# Side-chain substitutions in a minibinder against a PilZ domain protein

The target is a PilZ domain-containing protein from Ideonella, or possibly one domain of it. Its binding site spans several strands and loops, mixing hydrophobic side chains with polar groups and accessible backbone.

Target sequence: MFAASFNNRRILKSVATVTIGEQSVEVHALEVDPSGIALIATFNPPVGTEMEVAFALVRAGRPAVALRLRTRVTHAILSRTYNGFRLNCSFIDPDPASLRALQQFMH

Starting binder, a helical design of 87 residues: SIEEDLELLVKLFEQNKKMWKTLDKSGKKFIGESFKNNKKDFFKEYFPDEDFLEELEEILKKYDIDNFEDIEELLEEFLELVKKILQ

In silico complex, binder last:
Amino acid sequence: MFAASFNNRRILKSVATVTIGEQSVEVHALEVDPSGIALIATFNPPVGTEMEVAFALVRAGRPAVALRLRTRVTHAILSRTYNGFRLNCSFIDPDPASLRALQQFMH
Amino acid sequence: SIEEDLELLVKLFEQNKKMWKTLDKSGKKFIGESFKNNKKDFFKEYFPDEDFLEELEEILKKYDIDNFEDIEELLEEFLELVKKILQ
Repeated sequence: MFAASFNNRRILKSVATVTIGEQSVEVHALEVDPSGIALIATFNPPVGTEMEVAFALVRAGRPAVALRLRTRVTHAILSRTYNGFRLNCSFIDPDPASLRALQQFMH
Repeated sequence: SIEEDLELLVKLFEQNKKMWKTLDKSGKKFIGESFKNNKKDFFKEYFPDEDFLEELEEILKKYDIDNFEDIEELLEEFLELVKKILQ
């Protein structure tokens, strides 16, 4: 019985923020796993761009876990489905507590 | 469709202009680099018309994104290009 574990990669339903300059900009978070996060943004940064992303892990019956992690853009496409640029971002050197939170969220 | 993708780009560029107005100089530079990344190699999978791609790239190259008026003119030129393609 393997289907439930493959479905534990989570779609996020909350707004995330990206730090740009000294300010934060709202984006949509689509999905997350321990290696990275997929975002919907109005901007199309070059592959390799580093961004700090803040988002929350939310599960029913548990307190939300707020994370703030450095990322690097690895891929971007124009998406009509999500009305924006879909950015795949990998986490850069996530701290152990954040990594544990991500791993626990997937289970 | 090509039309739906072009309409989406117009919407995203207008949203980027609104965001750009509120950002500090470092943030404006980030958004400007993102505008410049919207070039021929990125879009050829979506818009195979080479003449359109070259015109788009020329529009994006000639504007300094640090200037708000340049962003307005960029959007106007982009909209004119879109109208030409949609005829």

All structures and outcomes here are computed predictions, not laboratory measurements. Each round modifies the incumbent, the best design so far, and is compared with it. Substitutions are always in the binder, and target residues are marked as such.

## The contact faces of helices 1 and 2

In round 1, Q15->N + I31->Y + Y46->W has a strongly unfavorable predicted effect on binding. In the incumbent, Q15 rests against target T42, I31 meets target F43, and Y46 hydrogen-bonds to the backbone of target L78. The variant cannot be placed reliably, so the effects of the shorter amide and the two bulkier side chains remain unresolved.

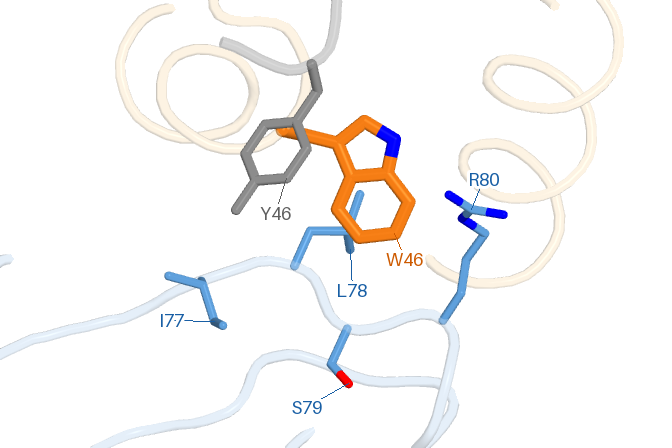
Y46->W overlaid on the incumbent's pose, with the old side chain gray, the new one orange, and target I77, L78, S79 and R80 blue. Here and below, any dashes link polar atoms that lie close in one sampled model; the description keeps to bonds found in a majority of the models.

With L8->S + G27->S + I31->L in round 2, modelled association deteriorates sharply. L8 normally lies against target L78, R80 and N83, while G27 grazes target I20 and G21. Serine may offer too little nonpolar surface at position 8 or crowd position 27, but the variant's placement is too uncertain to tell.

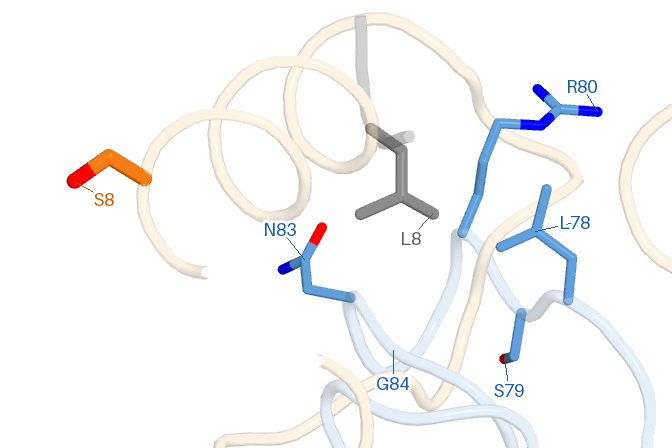
L8->S superimposed on the incumbent's pose beside target L78, R80 and N83.

Predicted binding after round 3, S1->D + D24->G + F30->L, is greatly reduced. The F30 ring reaches target I20, F43, P45, T49 and M51, of which leucine keeps only I20 and F43. G24 loses the hydrogen bond to the backbone of target E22, and nearby T22 and L23 release target Q23. An underfilled hydrophobic patch and a looser loop are both plausible causes.

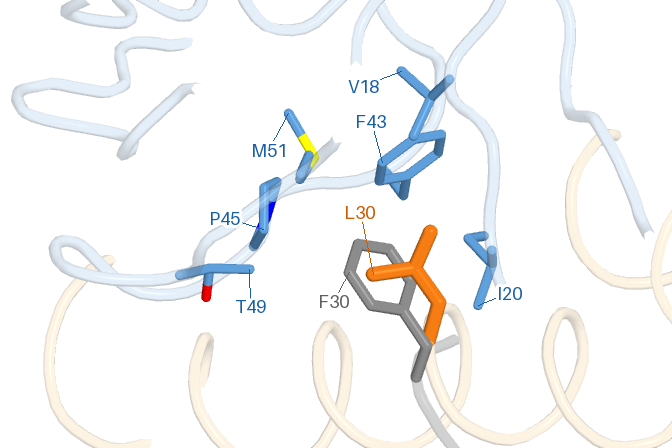
F30->L among target I20, F43, P45, T49 and M51.

In round 4, the I31->R + S34->N + F43->Y variant's engagement is expected to fade markedly. In the incumbent, I31 and S34 sit against target F43 and N44, respectively, and the binder's own F43 brushes target L78. No dependable arrangement emerges for the variant, although a charge at position 31 may suit its nonpolar contact poorly.

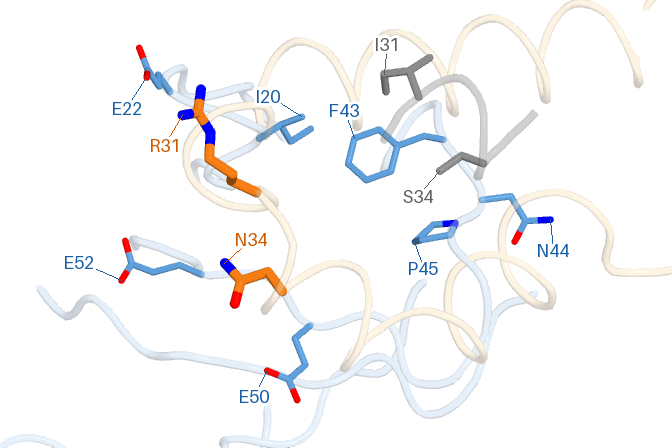
S34->N and I31->R laid onto the incumbent's pose near target F43, N44 and P45.

The prediction for round 5, N16->S + N37->I + F42->W, is strongly unfavorable. Serine retains the hydrogen bond to the backbone of target T42 but loses the one to its side chain. I37 still touches target P46 but lacks the amide that bonded to the backbone of target N44 and P45. W42 trades target A76 and I77 for target L78. The lost polar pairing may outweigh any new packing.

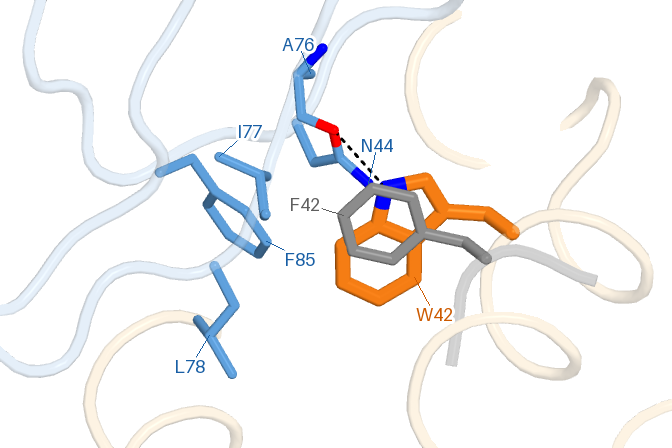
F42->W with target N44, A76, I77, L78 and F85.

With L8->V + L12->M + I31->T in round 6, computed association deteriorates severely. The incumbent's L12 fits against target T42, G84 and F85, a helical turn from L8. The variant has no trustworthy placement, though the shorter, beta-branched residues at 8 and 31 could weaken both packing and helix stability.

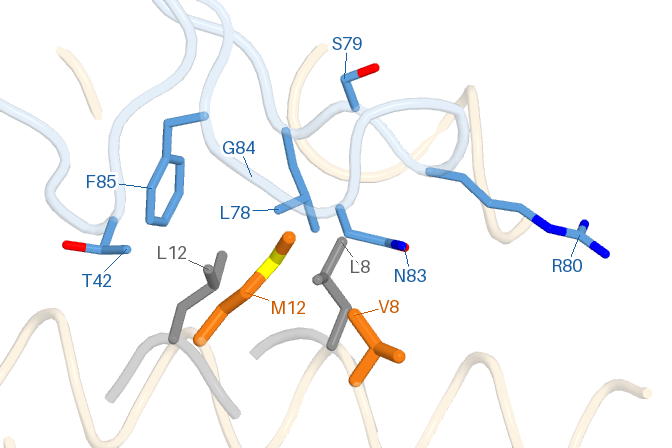
L12->M and L8->V near target T42, L78, R80, N83 and F85.

Predicted binding after round 7, M19->L + N38->A + K39->F, is improved, and this variant becomes the incumbent. L19 keeps contact with target V25 but leaves target F43. A38 gives up a hydrogen bond to target N44 and settles against target F85, while D41 gains a hydrogen bond to target N44. Position 39 has no persistent contact before or after. A small nonpolar residue may suit position 38 when a neighbor supplies the polar partner, but no substitution can be credited alone.

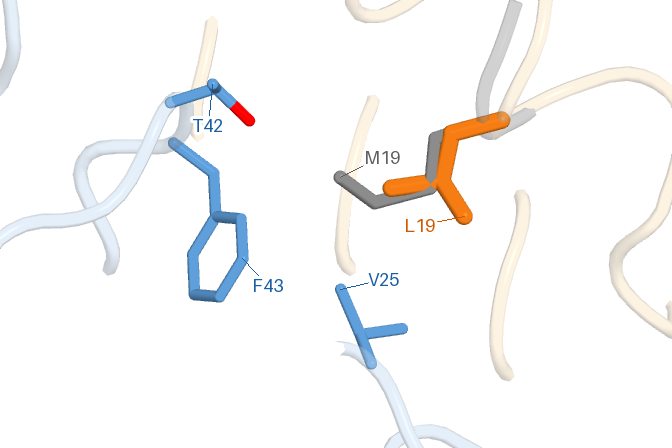
M19->L beside target V25, T42 and F43.

## Helix 1 and its flanking loops

In round 8, the S1->A + N16->F + D24->H variant's engagement is predicted to fade. Phenylalanine forfeits the hydrogen bonds of N16 to target T42 and finds no lasting contact of its own. H24 merely leans on target Q23, where D24 hydrogen-bonded with target E22 and Q23. A new bond from the A1 backbone to target R80 apparently fails to compensate.

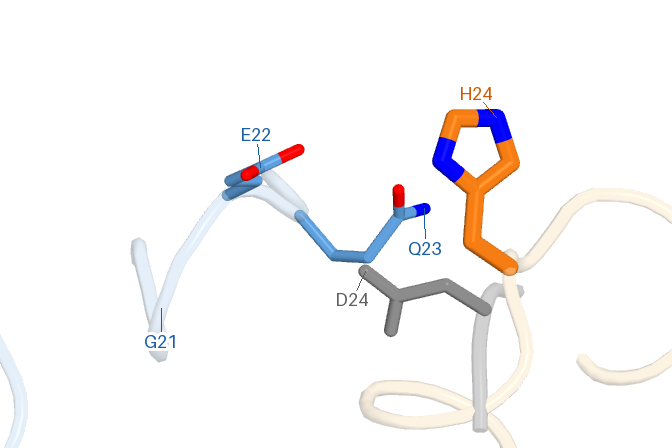
D24->H alongside target G21, E22 and Q23.

Round 9, L8->M + L9->T + L12->I, has an unfavorable computed effect on binding. M8 keeps leucine's partners and adds target S79, I12 retains target T42, G84 and F85, and position 9 stays marginal. These contacts do not explain the decline.

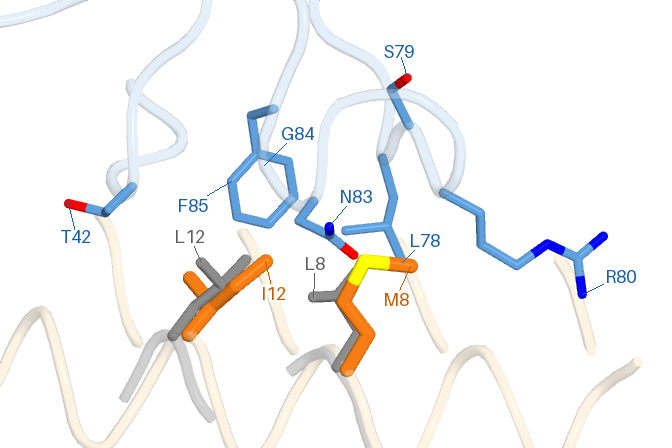
L8->M and L12->I with target T42, L78, S79, R80, G84 and F85.

With D5->E + L12->T + L23->S in round 10, modelled association seems to hold, and the incumbent stays. E5 touches target R80 without the former salt bridge, and T12 keeps target T42 and F85 but loses target G84. S23 replaces packing against target Q23 with a hydrogen bond, as T22 loses its own bond there. These positions appear to have some latitude, or the changes offset one another.

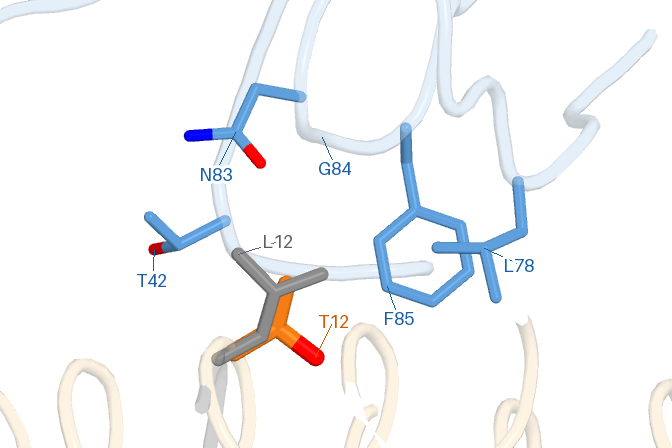
L12->T near target T42, G84 and F85.

Predicted binding after round 11, D5->V + L19->Y + G27->D, is sharply reduced. Valine removes the charge that paired with target R80, tyrosine adds bulk beside target V25, and aspartate introduces a charged side chain near target I20 and G21. Any of these could be disruptive, and the variant adopts no reliable pose that would distinguish them.

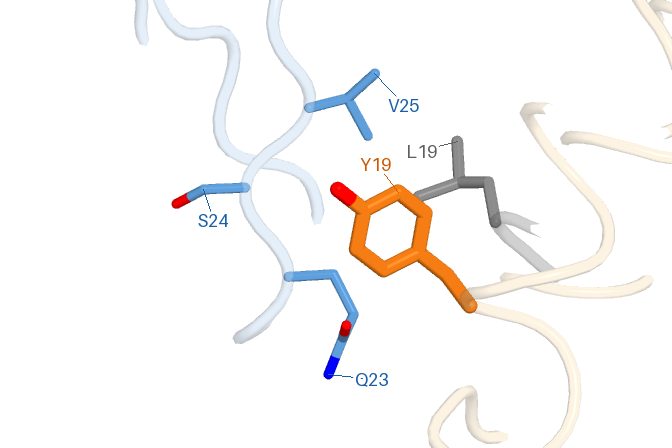
L19->Y next to target Q23, S24 and V25.

## The helical contacts and the scaffold behind them

In round 12, the F35->I + I65->V + N67->K variant's engagement is predicted to intensify, and all three substitutions are carried forward. Position 35 lies in helix 2 and the others in a loop, none in sustained contact with the target before or after. An effect on the binder's own fold is conceivable, but the contacts offer no explanation.

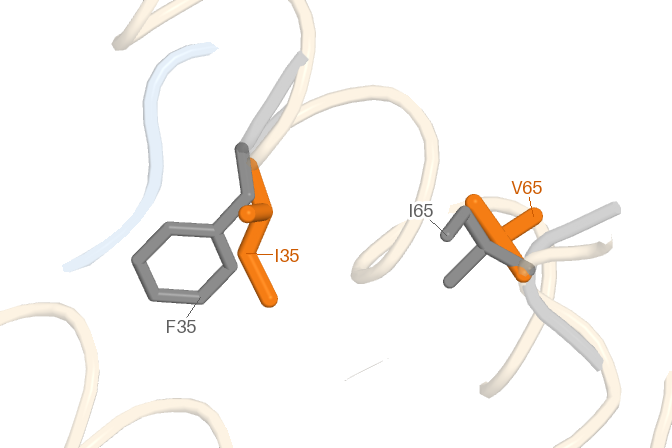
F35->I and I65->V, with no target residue near enough to draw.

The prediction for round 13, D5->Y + L12->I + A38->I, is strongly unfavorable. Y5 loses the salt bridge to target R80, and I12 retains only target F85. The larger I38 reaches target N44, while N16 and N37 lose their hydrogen bonds to the side chains of target T42 and N44. Since I12 keeps its contacts in round 9, the accompanying substitutions may be shifting the helices here.

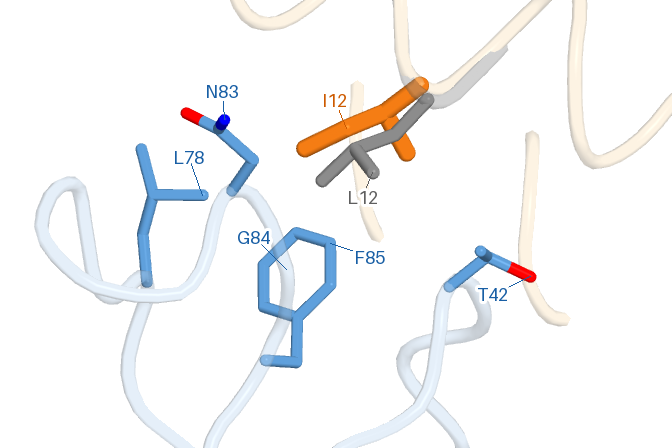
L12->I beside target T42, G84 and F85.

With L8->Q + F30->A + N37->M in round 14, computed association deteriorates steeply. The variant cannot be positioned with confidence. Chemically, it makes the contact with target L78 polar, removes the ring covering the patch around target F43, and discards the amide that bonds to target N44, so several anchors may fail together.

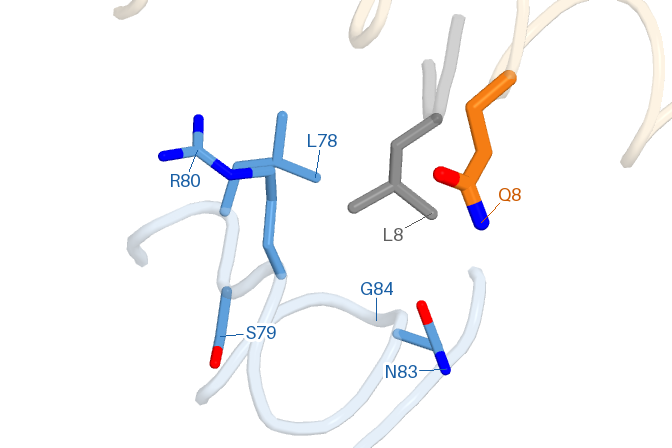
L8->Q overlaid on the incumbent's pose near target L78, R80 and N83.

Predicted binding after round 15, E7->K + K28->R + L53->M, is essentially unchanged, and the substitutions are not retained. They lie in helices 1, 2 and 3, respectively, and neither the old nor the new residues engage the target steadily. That is consistent with even a charge reversal having little net effect.

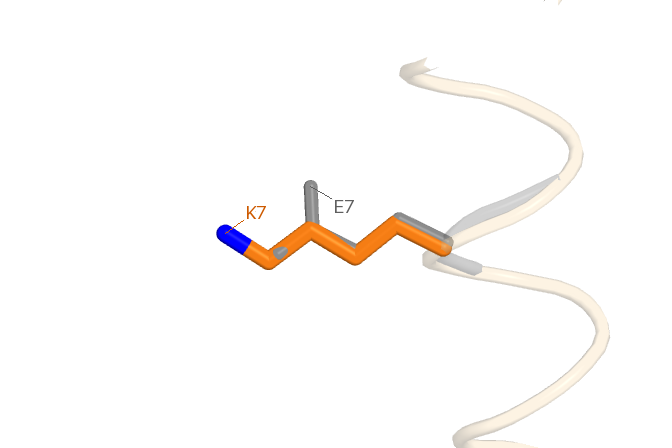
E7->K, with no target residue within drawing range.

In round 16, the D5->F + N16->H + D24->N variant's engagement is expected to fade substantially. F5 lies against target L78 and R80 but cannot form the salt bridge. H16 bonds to the backbone of target T42 but no longer to its side chain. N24 removes a like-charge approach to target E22 and moves a hydrogen bond to the backbone of target G21. Any relief from repulsion seems too small to cover the losses.

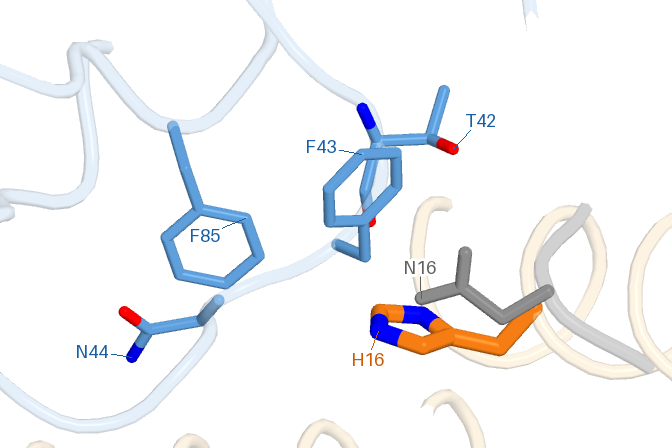
N16->H with target T42, F43, N44 and F85.

## The interface as a whole

The best design is the round 12 variant, carrying M19->L + F35->I + N38->A + K39->F + I65->V + N67->K. It is predicted to bind far better than the starting design, through a confidently modelled interface.

Final sequence: SIEEDLELLVKLFEQNKKLWKTLDKSGKKFIGESIKNAFKDFFKEYFPDEDFLEELEEILKKYDVDKFEDIEELLEEFLELVKKILQ

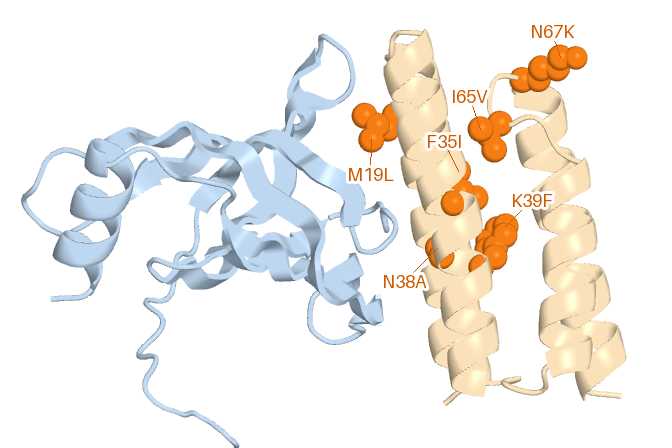
The final complex, with the target pale blue, the binder pale orange, and side chains that differ from the start as orange spheres.

Because substitutions come in groups, preferences at single positions are inferences. The predictions favor hydrophobic anchors: leucine at 8 against target L78, phenylalanine at 30 across target I20, F43, P45 and M51, and isoleucine at 31 on target F43. Leucine at 19 and a small alanine at 38 suit target V25 and F85, respectively. Leucine at 12 covers target T42, G84 and F85, although threonine is tolerated in one combination.

Among polar contacts, the predictions favor asparagines at 16 and 37 to hydrogen-bond with target T42 and N44, aspartate at 24 beside the backbone of target E22, and an acidic residue at 5, alongside E4, facing target R80. They disfavor combinations that shrink the anchors at 8 or 30, replace I31 or those asparagines, add a side chain at G27, or put a hydrophobic residue at position 5.